# Antibody interface review: N(4)-acetylcytidine amidohydrolase

The target is N(4)-acetylcytidine amidohydrolase from Yersinia pseudotuberculosis serotype IB.

Target sequence (residues cited without a prefix): MNREITFFGRFEADILADRKTITIRDSSESDFRSGEVLRVCRNEDGVFFCHIKVKSVTPVTLDGLSERHAEQENMSLDELKKVIKAIYPGLDRFYVIEFTRC

Starting Fv (heavy chain H: and light chain L:, each numbered sequentially): VH: QITLKESGPTLVKPTQTLTLTCTVSGFSHTVTFDNWIRQPPGKALEWLGVIAYNGYKRYNAAFMSRLTITKDNSKNQVVLTMNNMDPVDTATYYCARRNRDLSLFSLIYWGQGTLVTVSS VL: DIQMTQSPSSLSASVGDRVTITCKASQDISYYLAWYQQKPGKAPKLLIYDASFRNTGVPDRFSGSGYGTDFTFTISSLQPEDIATYFCQQADDQPITFGQGTKLEIK

Predicted starting complex, target first:
Amino acid sequence: MNREITFFGRFEADILADRKTITIRDSSESDFRSGEVLRVCRNEDGVFFCHIKVKSVTPVTLDGLSERHAEQENMSLDELKKVIKAIYPGLDRFYVIEFTRC
Amino acid sequence: QITLKESGPTLVKPTQTLTLTCTVSGFSHTVTFDNWIRQPPGKALEWLGVIAYNGYKRYNAAFMSRLTITKDNSKNQVVLTMNNMDPVDTATYYCARRNRDLSLFSLIYWGQGTLVTVSS
Amino acid sequence: DIQMTQSPSSLSASVGDRVTITCKASQDISYYLAWYQQKPGKAPKLLIYDASFRNTGVPDRFSGSGYGTDFTFTISSLQPEDIATYFCQQADDQPITFGQGTKLEIK
Repeated sequence: MNREITFFGRFEADILADRKTITIRDSSESDFRSGEVLRVCRNEDGVFFCHIKVKSVTPVTLDGLSERHAEQENMSLDELKKVIKAIYPGLDRFYVIEFTRC
Repeated sequence: QITLKESGPTLVKPTQTLTLTCTVSGFSHTVTFDNWIRQPPGKALEWLGVIAYNGYKRYNAAFMSRLTITKDNSKNQVVLTMNNMDPVDTATYYCARRNRDLSLFSLIYWGQGTLVTVSS
Repeated sequence: DIQMTQSPSSLSASVGDRVTITCKASQDISYYLAWYQQKPGKAPKLLIYDASFRNTGVPDRFSGSGYGTDFTFTISSLQPEDIATYFCQQADDQPITFGQGTKLEIK
């Protein structure tokens, strides 16, 4: 049985179109493994919309977020940092989960 | 589904301390942000502050000198304490929750609110 | 603090009418704007987030648009159950701030 991961509904189209290919999570969601297939559901209503395969899980700090991370998130670097601070206030250790839609 | 309900006194005298409790019931996500908001009669809603799942807090600068928000995860309760109440603090007080799923600072779950009147 | 100016403050319309409510932010908030419905004695209900996305269970007659400072909320065909106060909220920065609300009445 595949594990689940959720995303804001606003990101569904970007994930389905391969415009968003990473997600950044705290340590509580850092134990996914390379090659693992996840069920992707909308957070708002739990609706399944695709599968993804995990490519890698890599630690990063807030200041370590880069323009490439922002490109893979389909947003500006300033917006990315704002979103991460809003989700994880007061934290500075994150994990970049890179994935492909499958 | 999740529900939020505010409870506490509906009448407070000037200078007294207001304590309101927001009780959260139903299934809850692990990454949550519980906000207190108030609405004075005939005026816009005012954000008071937030407490996050991990204990992180932020208060509106206009109220921070007399405002405390605490959280008891074992009881699923979020408590607002506001010192030195004044008649201008008469308002309906709401608790509202944001979870990770919603964009930035939008509030998906709200309590019904409780009217607190401050008068002698 | 980001000020939200909402207009009109009240609105009377007939069933089937198109209703439009606007919010203006005092600074650029990108698309981080939410719209809420609140009926008397009831909890506020999130209708629209990120300017244009409907929350779960919200009928498609409700829509939103805008970017930057100017935002619009629309009810395409007013129904009797849509009597409520509607308000916007900028969701871009703390302190989060709200429009003063629009009281919508039928007829």

All structures and effects described here are predictions from a structural model, and none has been verified by measurement.

## The heavy chain along Lys82 to Leu91

The first mutant combines H:R98I and H:L104Y. H:Arg98 hydrogen-bonds to the backbone of Ala86, while H:Leu104 rests against Lys82, Val83 and Ala86. Swapped into the starting design, the pair does not alter predicted binding, so the baseline stays. H:Ile98 makes no lasting contact, and H:Tyr104 keeps only Val83 and Ala86. New contacts elsewhere, including H:Val31 with Tyr88, may offset the losses.

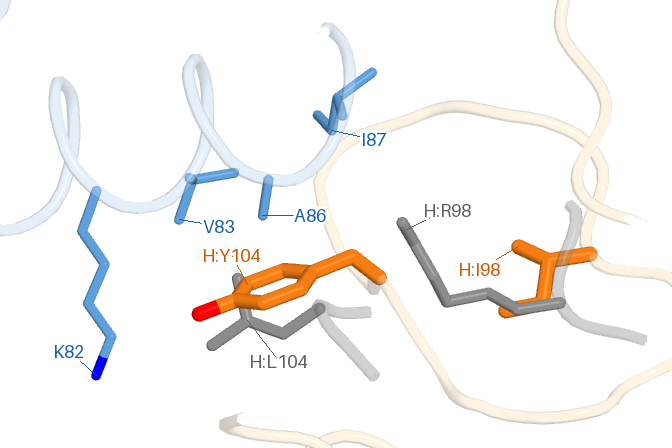
H:L104Y and H:R98I are shown beside Lys82, Val83, Ala86 and Ile87, with old side chains gray, new ones orange and target residues blue. These views use one predicted model apiece and draw its polar contacts as dashes; some don't hold up in repeat predictions, and the text doesn't count them.

H:N54H replaces a CDR-H2 asparagine that hydrogen-bonds to the backbone of Pro89. From what the model says, it likely enhances binding, and it enters the baseline. Histidine keeps that bond and also lies against Pro89 and Leu91. Its ring probably helps by covering nonpolar surface while still supplying a hydrogen-bond donor.

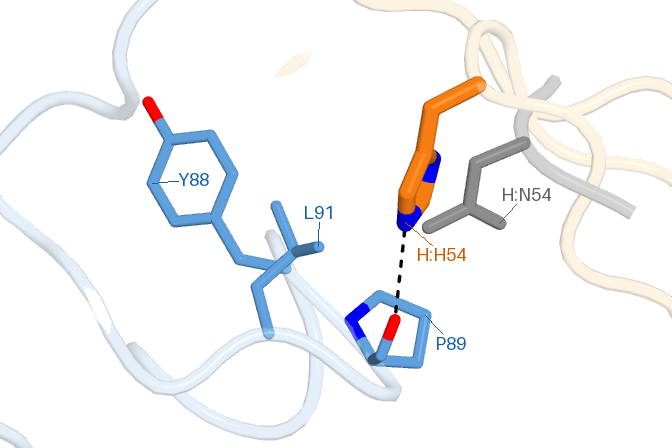
H:N54H is shown with Tyr88, Pro89 and Leu91.

## Around Phe8, Arg10 and Ala86

The next mutation is L:Y49W, at a framework tyrosine that leans on Arg10. The predicted outcome for binding is a decline, and tyrosine stays. Tryptophan reaches both Phe8 and Arg10, but L:Tyr32 loses its hydrogen bond to Glu79 and L:Phe53 leaves Arg10. The larger ring may unsettle the surrounding light-chain contacts.

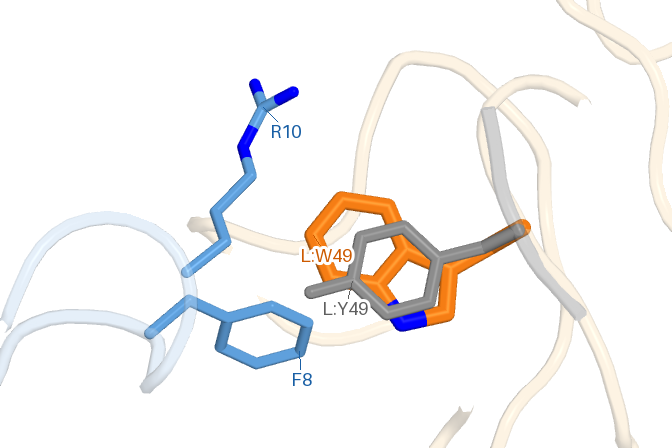
L:Y49W is shown with Phe8 and Arg10.

H:R98I now comes alone, again removing the arginine that bonds to the Ala86 backbone. In the baseline, it leaves modelled binding about the same and is not kept. Isoleucine finds no stable partner and H:Phe105 loses Ala86, while H:His29 gains Thr6 and H:Val31 gains Tyr88. The arginine's bond appears dispensable.

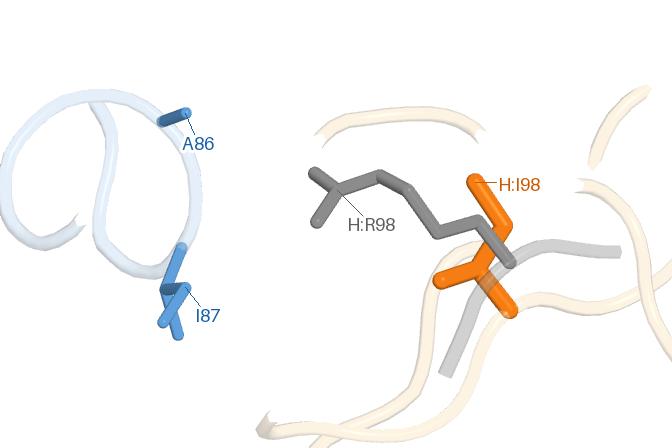
H:R98I is shown with Ala86 and Ile87.

H:D101M and L:F53E replace an aspartate lying against Phe8 and Phe11 and a phenylalanine lying against Arg10. According to the model, the pair likely diminishes binding, and it is dropped. H:Met101 touches Phe8, Asn43 and Glu44, with a backbone hydrogen bond to Asn43, but leaves Phe11. L:Glu53 makes no lasting contact, despite a charge that could complement Arg10. Lost packing at either site could explain the decline.

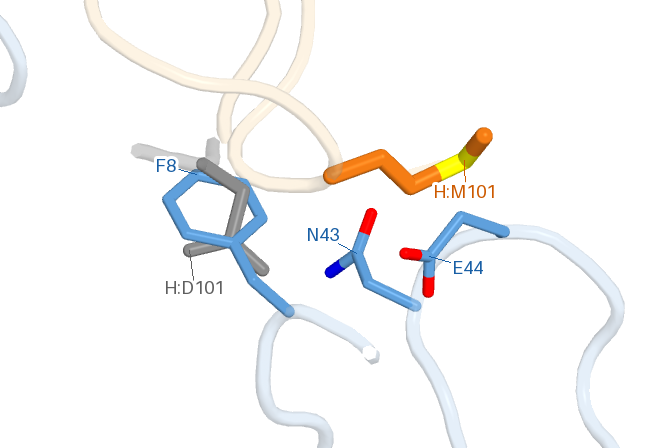
H:D101M is shown with Phe8, Asn43 and Glu44, with the old binder laid onto the new pose.

## Contacts at Glu79, Pro89 and Phe8

L:Y32L comes with L:T56Y. L:Tyr32 hydrogen-bonds to Glu79, whereas L:Thr56 only grazes Glu44 and Asp45. The expected result is a decline in binding, and neither is retained. The model cannot place this mutant reliably, so its contacts offer no explanation. Leucine's side chain cannot hydrogen-bond to Glu79, which is a plausible cause, but the mutations are not tested separately.

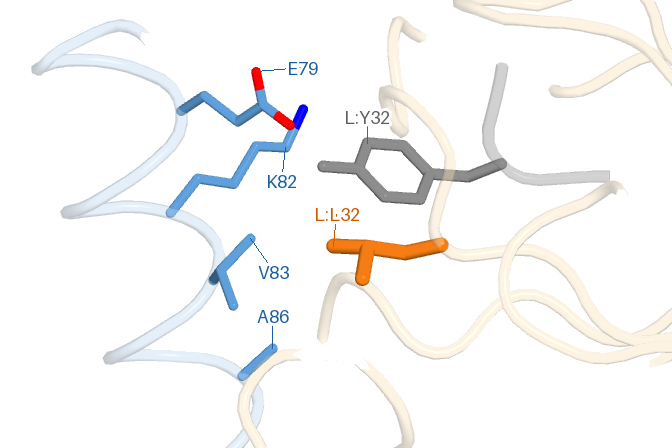
L:Y32L is shown with Glu79, Lys82, Val83 and Ala86.

H:H54V and H:D101M remove the histidine on Pro89 and Leu91 and the aspartate on Phe8 and Phe11. Introduced into the baseline, they severely impair predicted binding and are discarded. No trustworthy pose emerges. Valine lacks the side-chain donor that asparagine and histidine both offer Pro89, but H:Met101 also featured in an earlier decline, so either may be responsible.

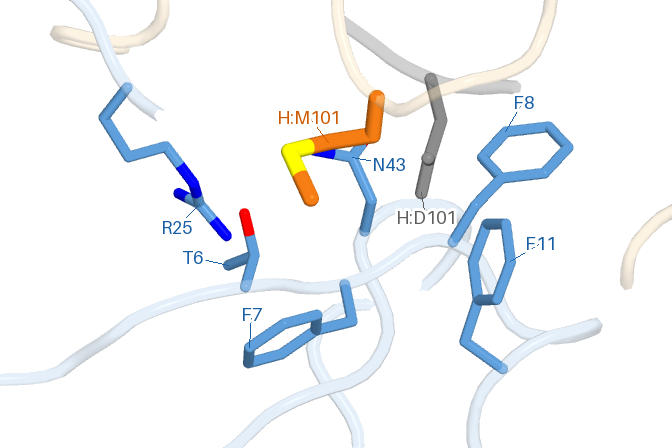
H:D101M is shown with Thr6, Phe7, Phe8, Phe11, Arg25 and Asn43.

H:L102S puts a small polar residue in place of a CDR-H3 leucine that contacts Phe8. The model suggests it likely has no effect on binding, and leucine remains. Serine only brushes Phe8, while contacts elsewhere are both gained and lost. Leucine's packing here seems to contribute little overall.

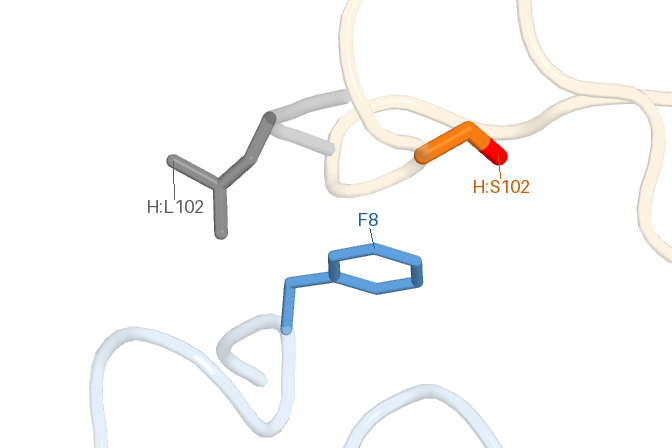
H:L102S is shown beside Phe8, with the old binder superimposed on the new pose.

The next mutant carries H:S106T and L:Y32W. H:Ser106 has no regular target partner, and L:Tyr32 bonds to Glu79. The computed outcome is weaker binding, so the baseline holds. H:Thr106 likewise has no partner, while L:Trp32 trades the Glu79 bond for contact with Val83. Although its effect is not isolated, this suggests that the tyrosine hydroxyl suits the site better than extra aromatic bulk.

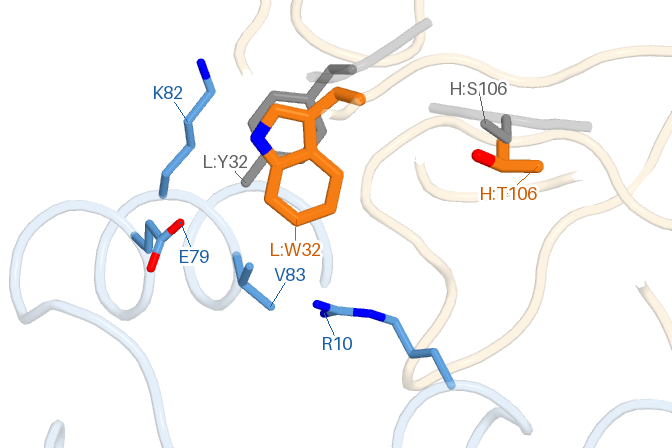
L:Y32W and H:S106T are shown with Arg10, Glu79, Lys82 and Val83.

H:L102V shortens the leucine on Phe8 while keeping it nonpolar. Swapped into the baseline, it makes no appreciable difference to predicted binding and is not adopted. Valine still contacts Phe8. Together with the serine result, this points to a position tolerant of differences in size and polarity.

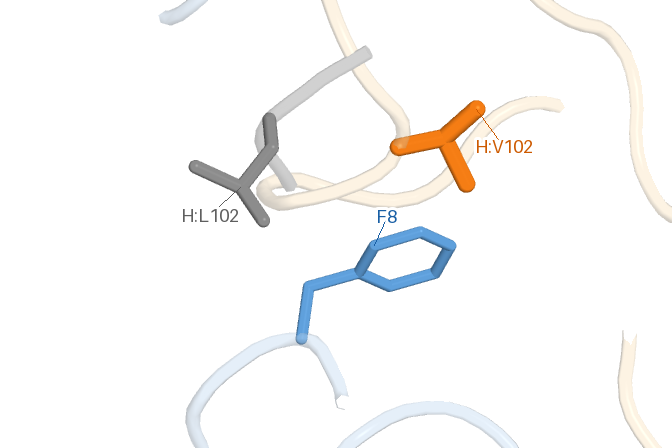
H:L102V is shown beside Phe8, with the old binder overlaid on the new pose.

H:L102G removes the same Phe8-facing side chain entirely, and L:I96V trims a CDR-L3 residue with no persistent target contact. By the model's account, the pair likely enhances binding, and both join the baseline. H:Gly102 scarcely reaches Phe8, and L:Val96 gains no partner. H:Val31 picks up Tyr88, but it also does so in mutants that bring no benefit, so the contacts do not explain the gain. A change in loop shape or chain pairing is possible, and neither mutation can be credited alone.

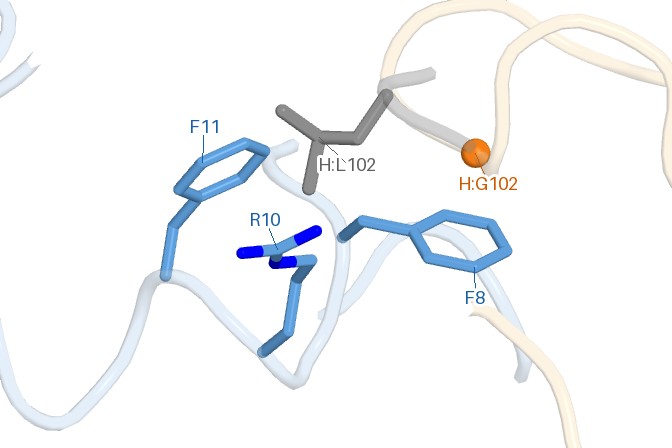
H:L102G is shown with Phe8, Arg10 and Phe11.

## Charged side chains and the Ile87 to Leu91 stretch

H:H54N and L:F53K replace the histidine on Pro89 and Leu91 and the phenylalanine on Arg10. The predicted outcome for binding is a decline, and both are set aside. H:Asn54 keeps the Pro89 backbone bond but loses the ring's packing, L:Lys53 brings a positive charge close to Arg10, and the pose shifts. Both plausibly contribute, since one undoes an earlier gain and the other invites repulsion.

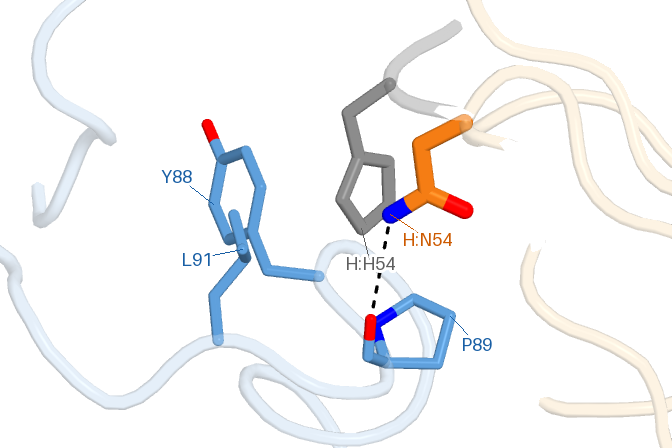
H:H54N is shown with Tyr88, Pro89 and Leu91.

L:Y31R changes a tyrosine that touches Arg10 and Glu79 and hydrogen-bonds to the latter. Placed in the baseline, it leaves expected binding essentially unchanged and is not kept. Arginine forms a salt bridge with Glu79 but also sits near Arg10, which loses its contact with L:Phe53. Attraction and repulsion may roughly cancel.

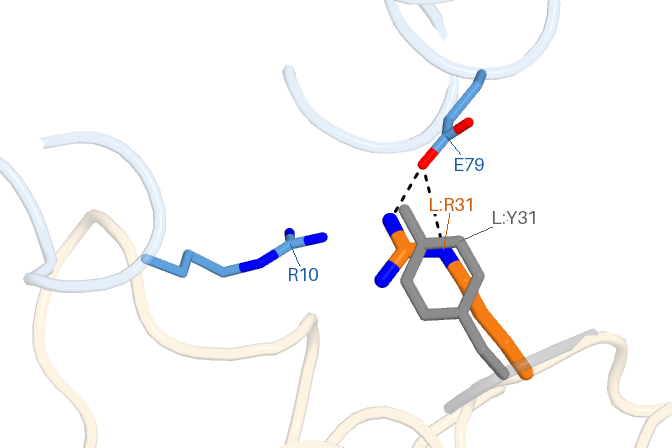
L:Y31R is shown with Arg10 and Glu79.

L:D92Y removes a CDR-L3 salt bridge to Lys82. From what the model says, it likely has no effect on binding, and aspartate stays. Tyrosine lies against Lys82 and makes a backbone hydrogen bond to it. Lysine offers a nonpolar stem as well as a charged tip, so these contacts may substitute for the charge pair.

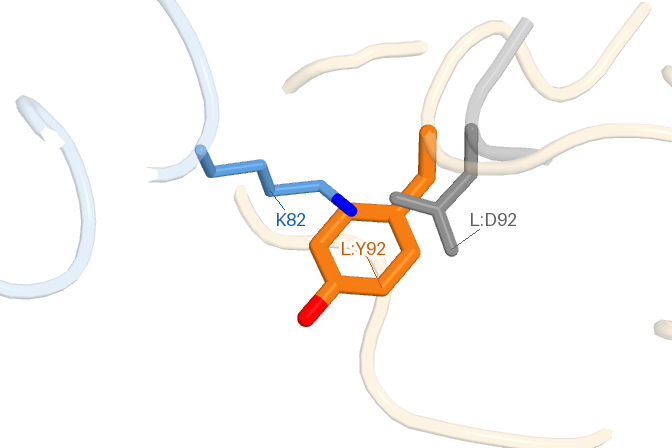
L:D92Y is shown with Lys82.

H:F33H comes with H:G102L. H:Phe33 sits against Ile87 and Pro89, and H:Gly102 only skims Phe8. The modelled outcome for binding is an improvement, and both are carried forward. H:His33 preserves the ring's contacts and adds a hydrogen bond to the Ile87 backbone, while H:Leu102 regains Phe8. Given the tolerance at heavy-chain position 102, the new bond is an attractive explanation, but no mutant isolates it.

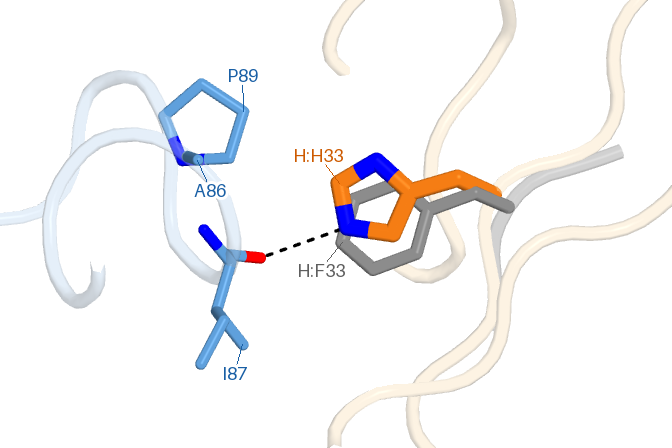
H:F33H is shown with Ala86, Ile87 and Pro89.

## The whole interface

The best design overall carries H:F33H, H:N54H and L:I96V, with H:Leu102 restored. It is predicted to bind far better than the starting design, with moderate confidence in the modelled interface.

Final sequence: VH: QITLKESGPTLVKPTQTLTLTCTVSGFSHTVTHDNWIRQPPGKALEWLGVIAYHGYKRYNAAFMSRLTITKDNSKNQVVLTMNNMDPVDTATYYCARRNRDLSLFSLIYWGQGTLVTVSS VL: DIQMTQSPSSLSASVGDRVTITCKASQDISYYLAWYQQKPGKAPKLLIYDASFRNTGVPDRFSGSGYGTDFTFTISSLQPEDIATYFCQQADDQPVTFGQGTKLEIK

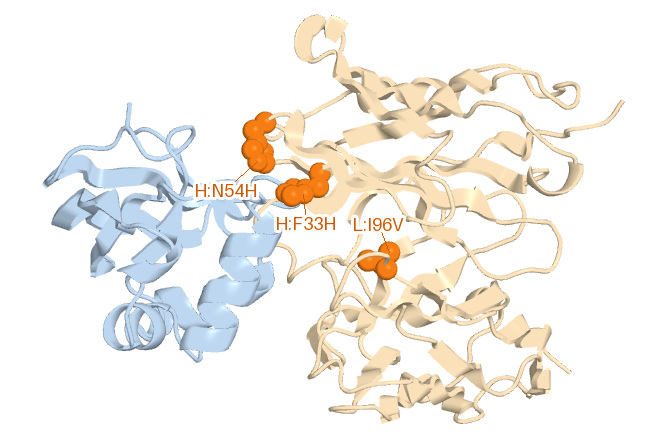
The final complex is shown with the target pale blue, the binder pale orange and side chains that differ from the start as orange spheres.

The predictions favor side chains that both cover the Ile87 to Leu91 stretch and hydrogen-bond to its backbone. H:His54 is the clearest case, and H:His33 follows the same pattern. In CDR-H3, H:Asp101 lies against Phe7, Phe8 and Phe11 and bonds to the Phe8 backbone. H:Arg100 bonds to Thr23, Ile24 and Tyr88 and pairs with Glu29, although no mutation tests its importance.

On the light chain, the predictions favor keeping the L:Tyr32 hydroxyl on Glu79, and L:Tyr49, L:Asp50 and L:Phe53 around Arg10. There appears to be more freedom at H:Arg98, H:Leu102, H:Leu104, L:Tyr31 and L:Asp92.

The model disfavors tryptophan in place of L:Tyr49. On the less certain evidence of paired mutations, it also disfavors either charge in place of L:Phe53, leucine or tryptophan for L:Tyr32, methionine for H:Asp101 and valine for H:His54. Overall, added bulk or charge alone brings no predicted gain, and the favored designs combine close packing with a well-placed hydrogen bond.